A phenylalanine marks this site on the SCP domain-containing protein from Alternaria. It sits on a strand, between a loop that presents histidine, leucine and proline and the strand residues that follow it, with a short stretch of helix nearby. The binder is a 72-residue minibinder.

Target sequence: MTTTLTSTHTMPTLTTHPAIPSRDYMEIVNEWRAKLNMEALVHDPELETNAMDAVVAGNGAETHKLNPGTFGQVIAPGKLDTFEHVFVGGWLCEIPDLPGLGDVCASQSVGWNHNGQTGHAEILTSKDYARIGCALYADVWCCDLA

Starting binder: MSEAFIKIFKAIIEGKEPKLTGDPEEDEAYELIMQILNAAFGGEEIEDEDEKEEIASLFTPEEKKKIKKRFY

In silico complex, binder last:
């Protein structure tokens, strides 16, 4: 599909993503799941909607909002182009000796204070979940899992 | 407590998707249970200490532990 800016700014009825950085968050999630020797998580648009509802309600705060269909939720500050630093540095590196992380936490944990918590990493590596959806609003990332 | 509520509550406590049959009482129970979870474990502050304690008392210590592990 070829997208061209025009003076009318008419958008075709096609699957165009909003302007997104070079990598989709699901690519990052599943690249790291593969490195951890875990099955890929399935993208779930309803979980993504639940995650968006939570970050909109929080409006810059890291507050949980639990909607039907969500059974795990992780929240952290971040920006559109920092999802990998959030997902790996902020969350997975709470347990830096997870098999498959190698030495990445030495650099990825810079900028993060885990405060002795392991809950984000435990949720993201739990065998209880098969689906994920994430959203960003007001500099807060949220991922909902089920 | 209705059979629908007990079924939905048990599934949610265990972190499992409830099996809904299209019964509107199940949908209402699900929404109510999610409101209770948000009040007890969500980010909204409950300033009334009596209301906060009442909501927290709806869960056993084991149930609280199961739920808290899922939200960070």
């Amino acid at each position: 599909m070829t997208t061209t800016l025009t003076s009318t700014h008419t958008m075709p009825t096609l699957t165009t993503h909003p302007a997104i950085p070079s990598r989709d968050y699901m690519e990052i999630v599943n690249e790291w799941r593969a490195k951890l020797n875990m099955e890929a998580l399935v993208h779930d648009p309803e979980l993504e909607t639940n995650a968006m509802d939570a970050v909109v309600a929080g409006n810059g705060a890291e507050t949980h909002k639990l909607n039907p269909g969500t059974f795990g939720q992780v929240i952290a500050p971040g920006k559109l182009d920092t999802f990998e630093h959030v997902f790996v540095g902020g969350w997975l590196c709470e347990i830096p000796d997870l098999p498959g992380l190698g030495d990445v936490c030495a650099s990825q944990s810079v900028g993060w204070n885990h405060n002795g918590q392991t809950g984000h990493a435990e949720i993201l590596t739990s065998k209880d979940y098969a689906r994920i959806g994430c959203a960003l609003y007001a500099d807060v990332w949220c991922c909902d899992l089920a | 407590m209705s059979e629908a509520f007990i079924k939905i509550f048990k599934a949610i406590i265990e972190g499992k998707e409830p099996k809904l049959t299209g019964d509107p009482e199940e949908d209402e129970a699900y929404e109510l249970i999610m409101q209770i979870l948000n009040a007890a474990f969500g980010g909204e502050e409950i300033e009334d200490e009596d209301e906060k304690e009442e909501i927290a008392s709806l869960f056993t210590p084991e149930e609280k532990k199961k739920i808290k592990k899922r939200f960070y």

All structures and binding outcomes here are computed, not measured.

At the start, the binder's Glu17, Pro18 and Arg70 rest on that phenylalanine, target Phe71. The binder's second helix lays Tyr30, Met34 and Asn38 along the target loop from Leu66 to Gly69. Its tail ends in a Phe71 of its own and then Tyr72, which pairs with the target strand and reaches the helix at Gly119, His120 and Ile123. Edits always refer to the binder, and each mutant is compared with the template, the best design so far.

The E44Q mutant shows unchanged predicted binding to the target. Glu44, in a binder loop, has no lasting contact, and Gln44 only grazes target His64. The edit removes a negative charge while keeping the side chain's size, and so little of the target is involved that the charge seems unimportant here. The starting design remains the template.

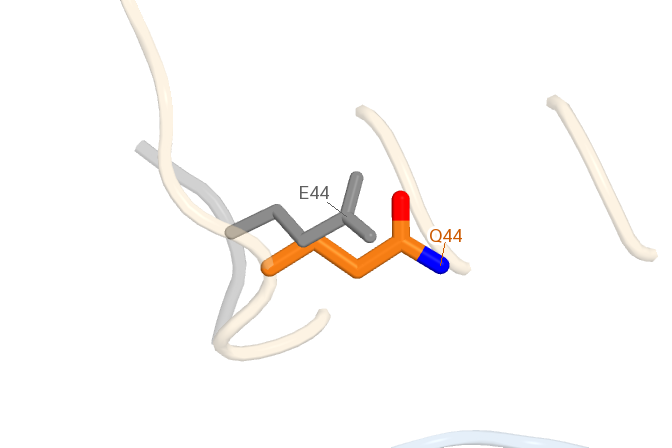
E44Q, with no target residue near enough to draw; in the close-ups, old side chains are gray, new ones orange and target residues blue. Dashes in these pictures mark polar contacts in a single prediction; the text counts only contacts that most of the models share.

For predicted binding, E17R is inconsequential. Glu17, also in a loop, lies against target Phe71 and forms a salt bridge with target Arg131. Arg17 keeps the ring contact but, with its charge reversed, gives up the bridge. Salt bridges exposed to water often contribute little, and this one appears dispensable. The edit is not kept.

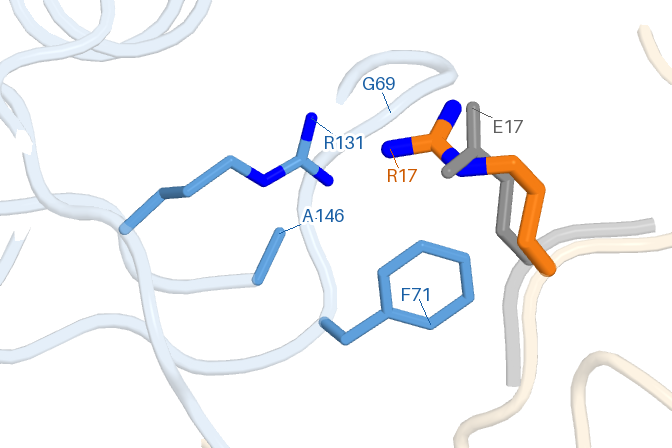
E17R beside target Gly69, Phe71, Arg131 and Ala146.

Predicted affinity following Y72T decreases sharply. Tyr72 packs against target Gly119, His120 and Ile123, while its backbone hydrogen-bonds to target His64, His120, Gln73 and Ile75. With Thr72, the binder can no longer be placed reliably, so there are no new contacts to read. Threonine is short and branches close to the backbone, and it may be unable to reach the target helix while the tail stays paired with the strand.

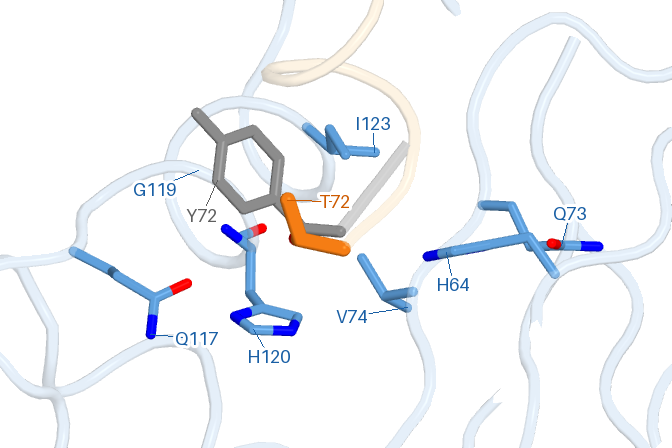
Y72T among target His64, Gln73, Val74, Gln117, Gly119, His120 and Ile123.

Set against the template, the P18M mutant is far inferior in modelled binding. Pro18 and Met18 both lean on target Phe71, and the small shifts at the binder's tail match those seen with the harmless E44Q, so the contacts do not explain the loss. Proline restricts the backbone, and one possibility is that it holds this binder loop in a useful shape.

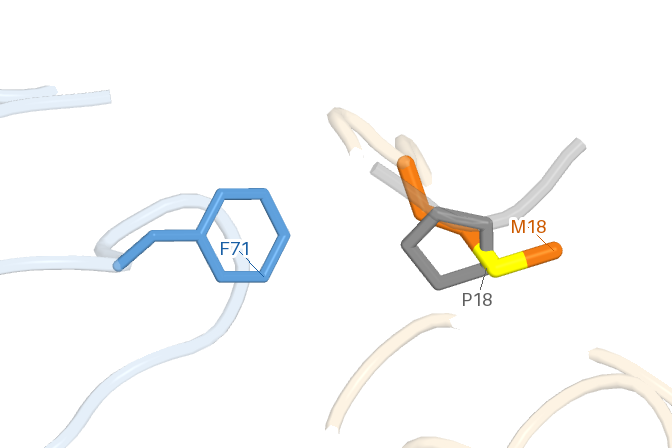
P18M next to target Phe71.

Introduced together, N38Y, R70L and F71V produce a large loss in predicted binding. In the template, Asn38 lies on target Leu66 and hydrogen-bonds to its backbone. Arg70 engages target Phe71 and Gln73, and the binder's Phe71 covers target His64, Leu66, Gly72 and Gln73. The mutant has no dependable binding position. A small polar group becomes bulky just as two large side chains shrink, and the blame cannot be assigned to any one edit.

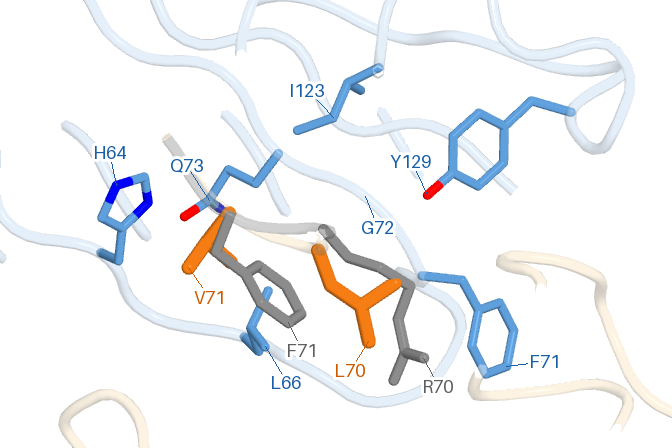
F71V and R70L with target His64, Leu66, Phe71, Gly72, Gln73, Ile123 and Tyr129.

Were the binder to take on Y30E, the expected result would be a loss of binding. Tyr30, in the second helix, packs on target Pro68 and hydrogen-bonds to the backbone of target Gly69. Glu30 still touches the proline but loses that bond, and new contacts from binder Leu37 to target Leu66 and from Tyr72 to target Gln117 do not compensate. Aromatic rings stack well on proline, and a carboxylate probably replaces neither the ring nor its hydroxyl.

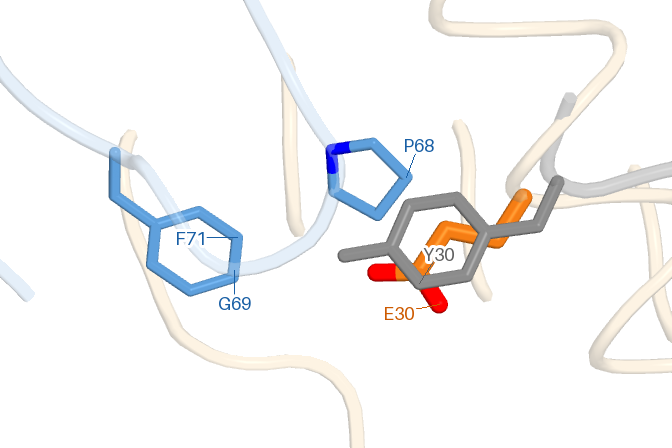
Y30E near target Pro68, Gly69 and Phe71.

The K16R mutant shows no change in predicted binding. Lysine and arginine at this loop position both just brush target Phe71. Exchanging one long, positive side chain for another at the rim leaves the interface as it was, and the starting design is still the template.

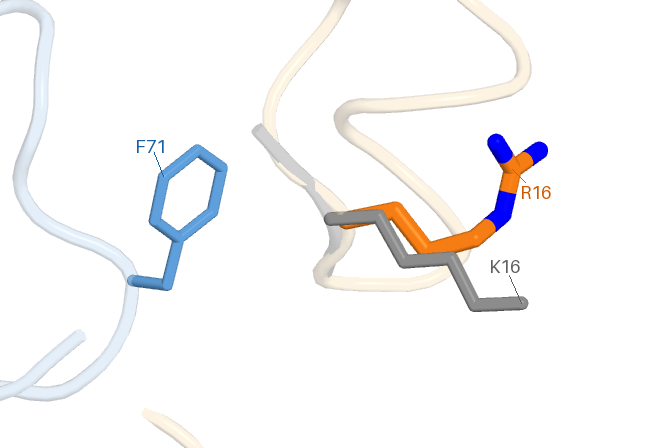
K16R alongside target Phe71.

For predicted binding, the combination of E44Q, F71Y and Y72Q is highly beneficial. Where Glu44 had no steady partner, Gln44 settles against target Ala57, Thr63 and His64, hydrogen-bonding to the backbones of Ala54 and Thr63 and to the Thr63 side chain. Tyr71 keeps a ring on target His64 and Leu66. Gln72 gives up the bonds to target His64 and Ile75, but retains those to Gln73 and His120 and still packs on Gly119, His120 and Ile123. Elsewhere, binder Glu31 meets target Pro68, Pro18 eases off target Phe71, and Gly43 loses its backbone bond to target His64.

Position 72 evidently need not be aromatic, perhaps because glutamine has the reach that threonine lacks. E44Q alone was neutral, so the gain presumably needs one or both tail edits, though their shares cannot be separated. All three edits are carried forward in the new template.

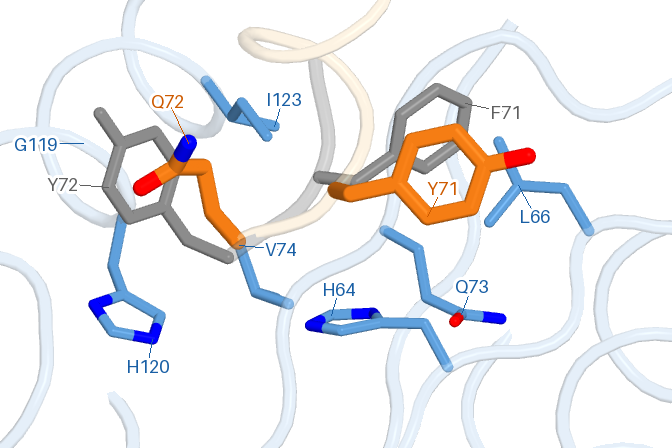
Y72Q and F71Y with target His64, Leu66, Gln73, Val74, Gly119, His120 and Ile123.

With the new template as reference, predicted affinity following Y30W, G42L and R70T falls steeply. Before the edits, Tyr30 holds target Pro68 and Gly69, Gly42 lightly touches target His64, and Arg70 lies on target Phe71 while pairing with the backbone of Gln73. Afterwards, no trustworthy complex emerges. Tryptophan lacks the tyrosine hydroxyl, leucine adds bulk where there was no side chain, and threonine is much shorter than arginine. Any of these could be responsible.

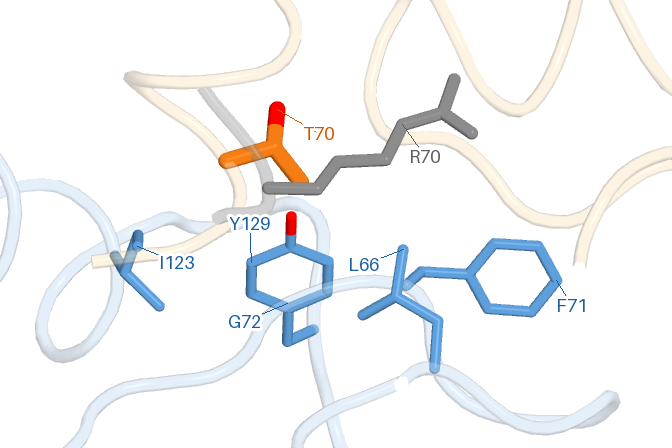
R70T near target Leu66, Phe71, Gly72, Ile123 and Tyr129.

The M34Y mutant is set against the template, and its predicted binding is much inferior. Met34, in the second helix, fits against target Leu66, Asn67 and Pro68. Tyr34 keeps these contacts and adds a hydrogen bond to the backbone of target Thr70. Its neighbours shift, however: binder Glu31 leaves target Pro68, and Gln44 leaves target Ala54 and Ala57, while Gly43, Arg70 and Tyr71 regain contacts. A rigid ring may seat the helix less well than flexible methionine does. An extra hydrogen bond does not guarantee a better design.

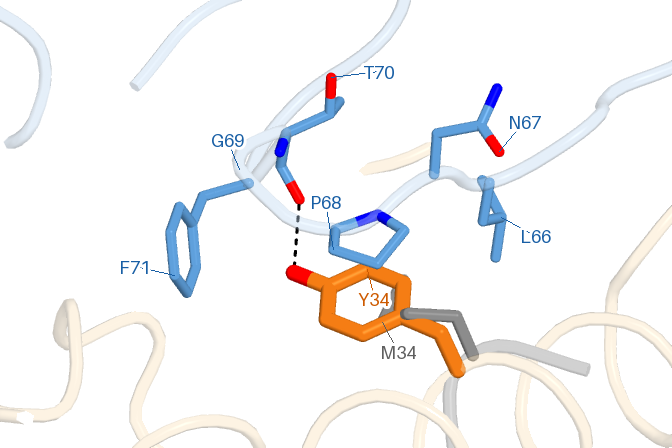
M34Y against the target stretch from Leu66 to Phe71.

Introduced into the template, K7R produces no net change in predicted binding. Position 7 is in the first helix, and neither side chain keeps in contact with the target. Binder Met34 slips off target Asn67 at no apparent cost. The edit is not retained.

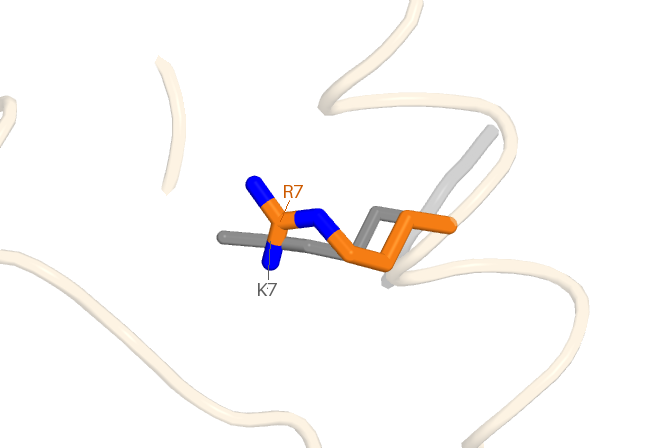
K7R, with no target residue close enough to be shown.

Were the binder to take on K16M, P18L and M34F, the predicted result would be a large loss of binding. Met16 skims target Phe71 as Lys16 did, while Leu18 loses the proline's slight contact with it. Phe34 keeps target Asn67 and Pro68 but trades Leu66 for Phe71, and binder Glu31 and Gln44 lose the same contacts as with M34Y. Replacing Pro18 and putting a ring at position 34 have each been costly alone, so both are plausible causes.

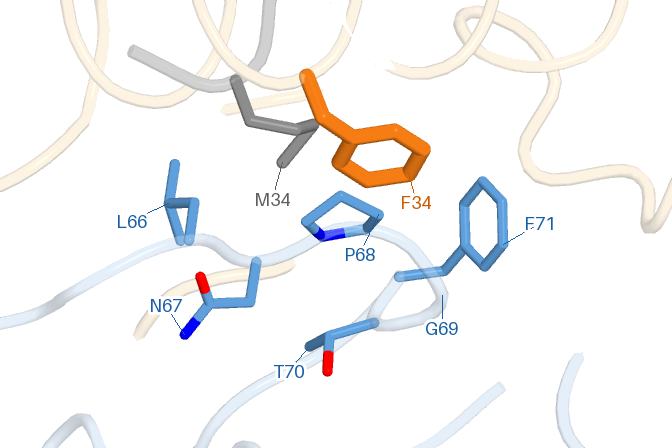
M34F beside target Leu66, Asn67, Pro68, Gly69, Thr70 and Phe71.

The K69F mutant shows reduced predicted binding. Lys69, in the fourth helix, hardly reaches target Ile123, whereas Phe69 packs on both Glu122 and Ile123. Meanwhile binder Asn38 stops packing on target Leu66, and Gln44 lets go of target Ala54 and Ala57. A positive lysine may be a better neighbour for the acidic Glu122 than a nonpolar ring is, even without direct contact.

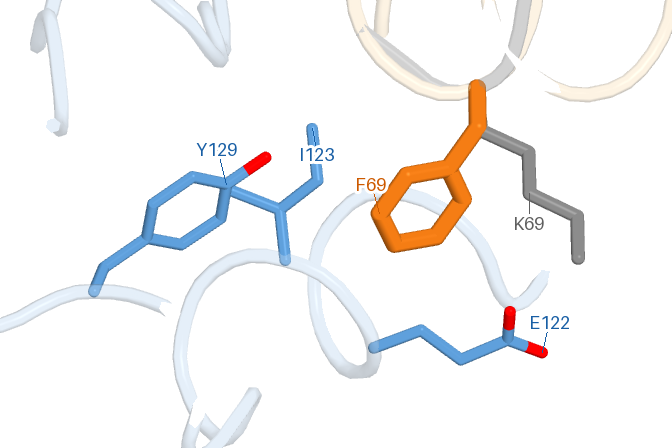
K69F by target Glu122, Ile123 and Tyr129.

For predicted binding, A56L is beneficial. Position 56 is in the third helix, and neither alanine nor leucine has a steady contact with the target. Binder Gln44 gains a hydrogen bond to the backbone of target His64 and releases Ala54 and Ala57, while Met34 leaves target Asn67. The effect is presumably indirect, perhaps through fuller packing within the binder. It also suggests that losing the two alanine contacts does not by itself explain the earlier setbacks. A56L joins the template.

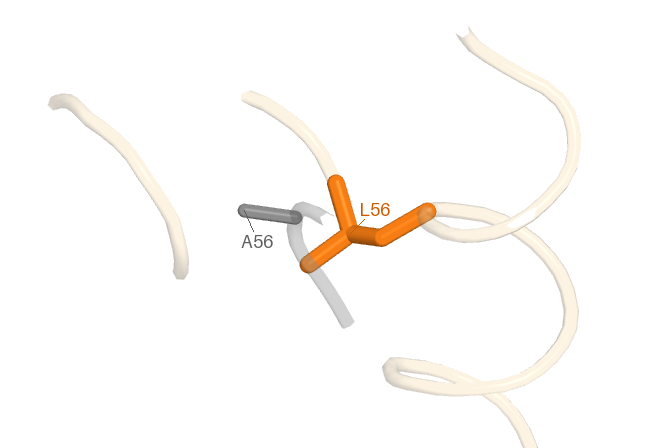
A56L, with the old binder laid onto the new pose and no target residue near enough to draw.

Predicted affinity following Y30V decreases greatly relative to this template. Val30 still touches target Pro68, but the tyrosine's hydrogen bond to target Gly69 is gone, and a bond gained between binder Arg70 and the backbone of target Phe71 does not make up for it. A charged and a nonpolar replacement have now both lost the Gly69 bond and fared worse, which points to a need for tyrosine's ring and hydroxyl.

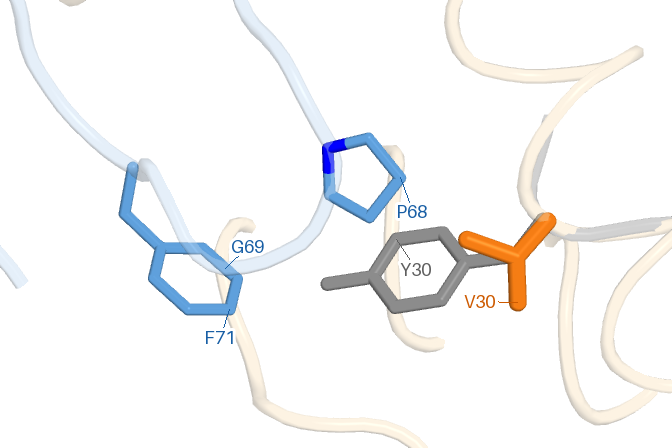
Y30V with target Pro68, Gly69 and Phe71.

Set against the template, the mutant carrying E31A, M34Y and E51L is far inferior in predicted binding. Ala31 loses the glutamate's light touch on target Pro68, and position 51, in the third helix, stays clear of the target. Tyr34 again packs from target Leu66 to Pro68 and bonds to the backbone of Thr70. Binder Gly42 and Gln44 lose their bonds to the backbone of target His64, although Gly43 gains one and Glu17 forms its salt bridge with target Arg131. Given its effect alone, M34Y is the likeliest cause, but the other edits may contribute.

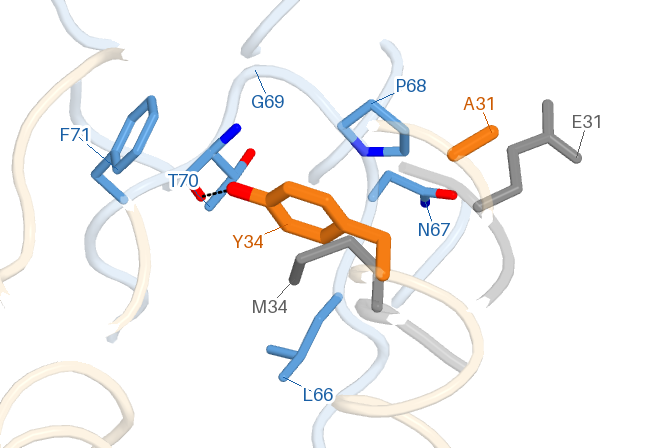
M34Y and E31A along target residues Leu66 to Phe71.

The best design overall carries E44Q, A56L, F71Y and Y72Q. Its interface is modelled with confidence, and its predicted binding is far better than that of the starting binder.

Final binder: MSEAFIKIFKAIIEGKEPKLTGDPEEDEAYELIMQILNAAFGGQEIEDEDEKEEILSLFTPEEKKKIKKRYQ

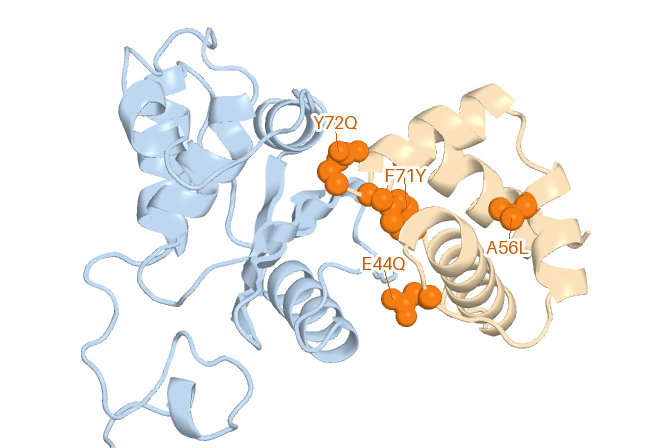
The whole final complex, with the target pale blue, the binder pale orange and the side chains that differ from the start as orange spheres.

The predictions favor a binder that follows the target loop from His64 to Gly69 and pairs its tail with the strand at Gln73. Along the loop, they favor tyrosine at binder position 30, covering target Pro68 and bonding to Gly69, and flexible methionine at 34, against Leu66 and Pro68. Binder Asn38 bonds to the backbone of target Leu66, and Gly42 and Gln44 to that of His64. In the tail, the favored set is Arg70 on target Phe71, an aromatic ring at 71 on target His64 and Leu66, and a long side chain such as glutamine at 72, reaching target Gly119, His120 and Ile123. Positions 38, 42, 70 and 71 were changed only in combinations, so their individual needs are less certain. Away from the interface, leucine is preferred to alanine at 56.

The predictions argue against rings at binder positions 34 and 69, threonine at 72, and replacing Tyr30 or Pro18. They are indifferent to lysine-to-arginine swaps at 7 and 16 and to the salt bridge with target Arg131.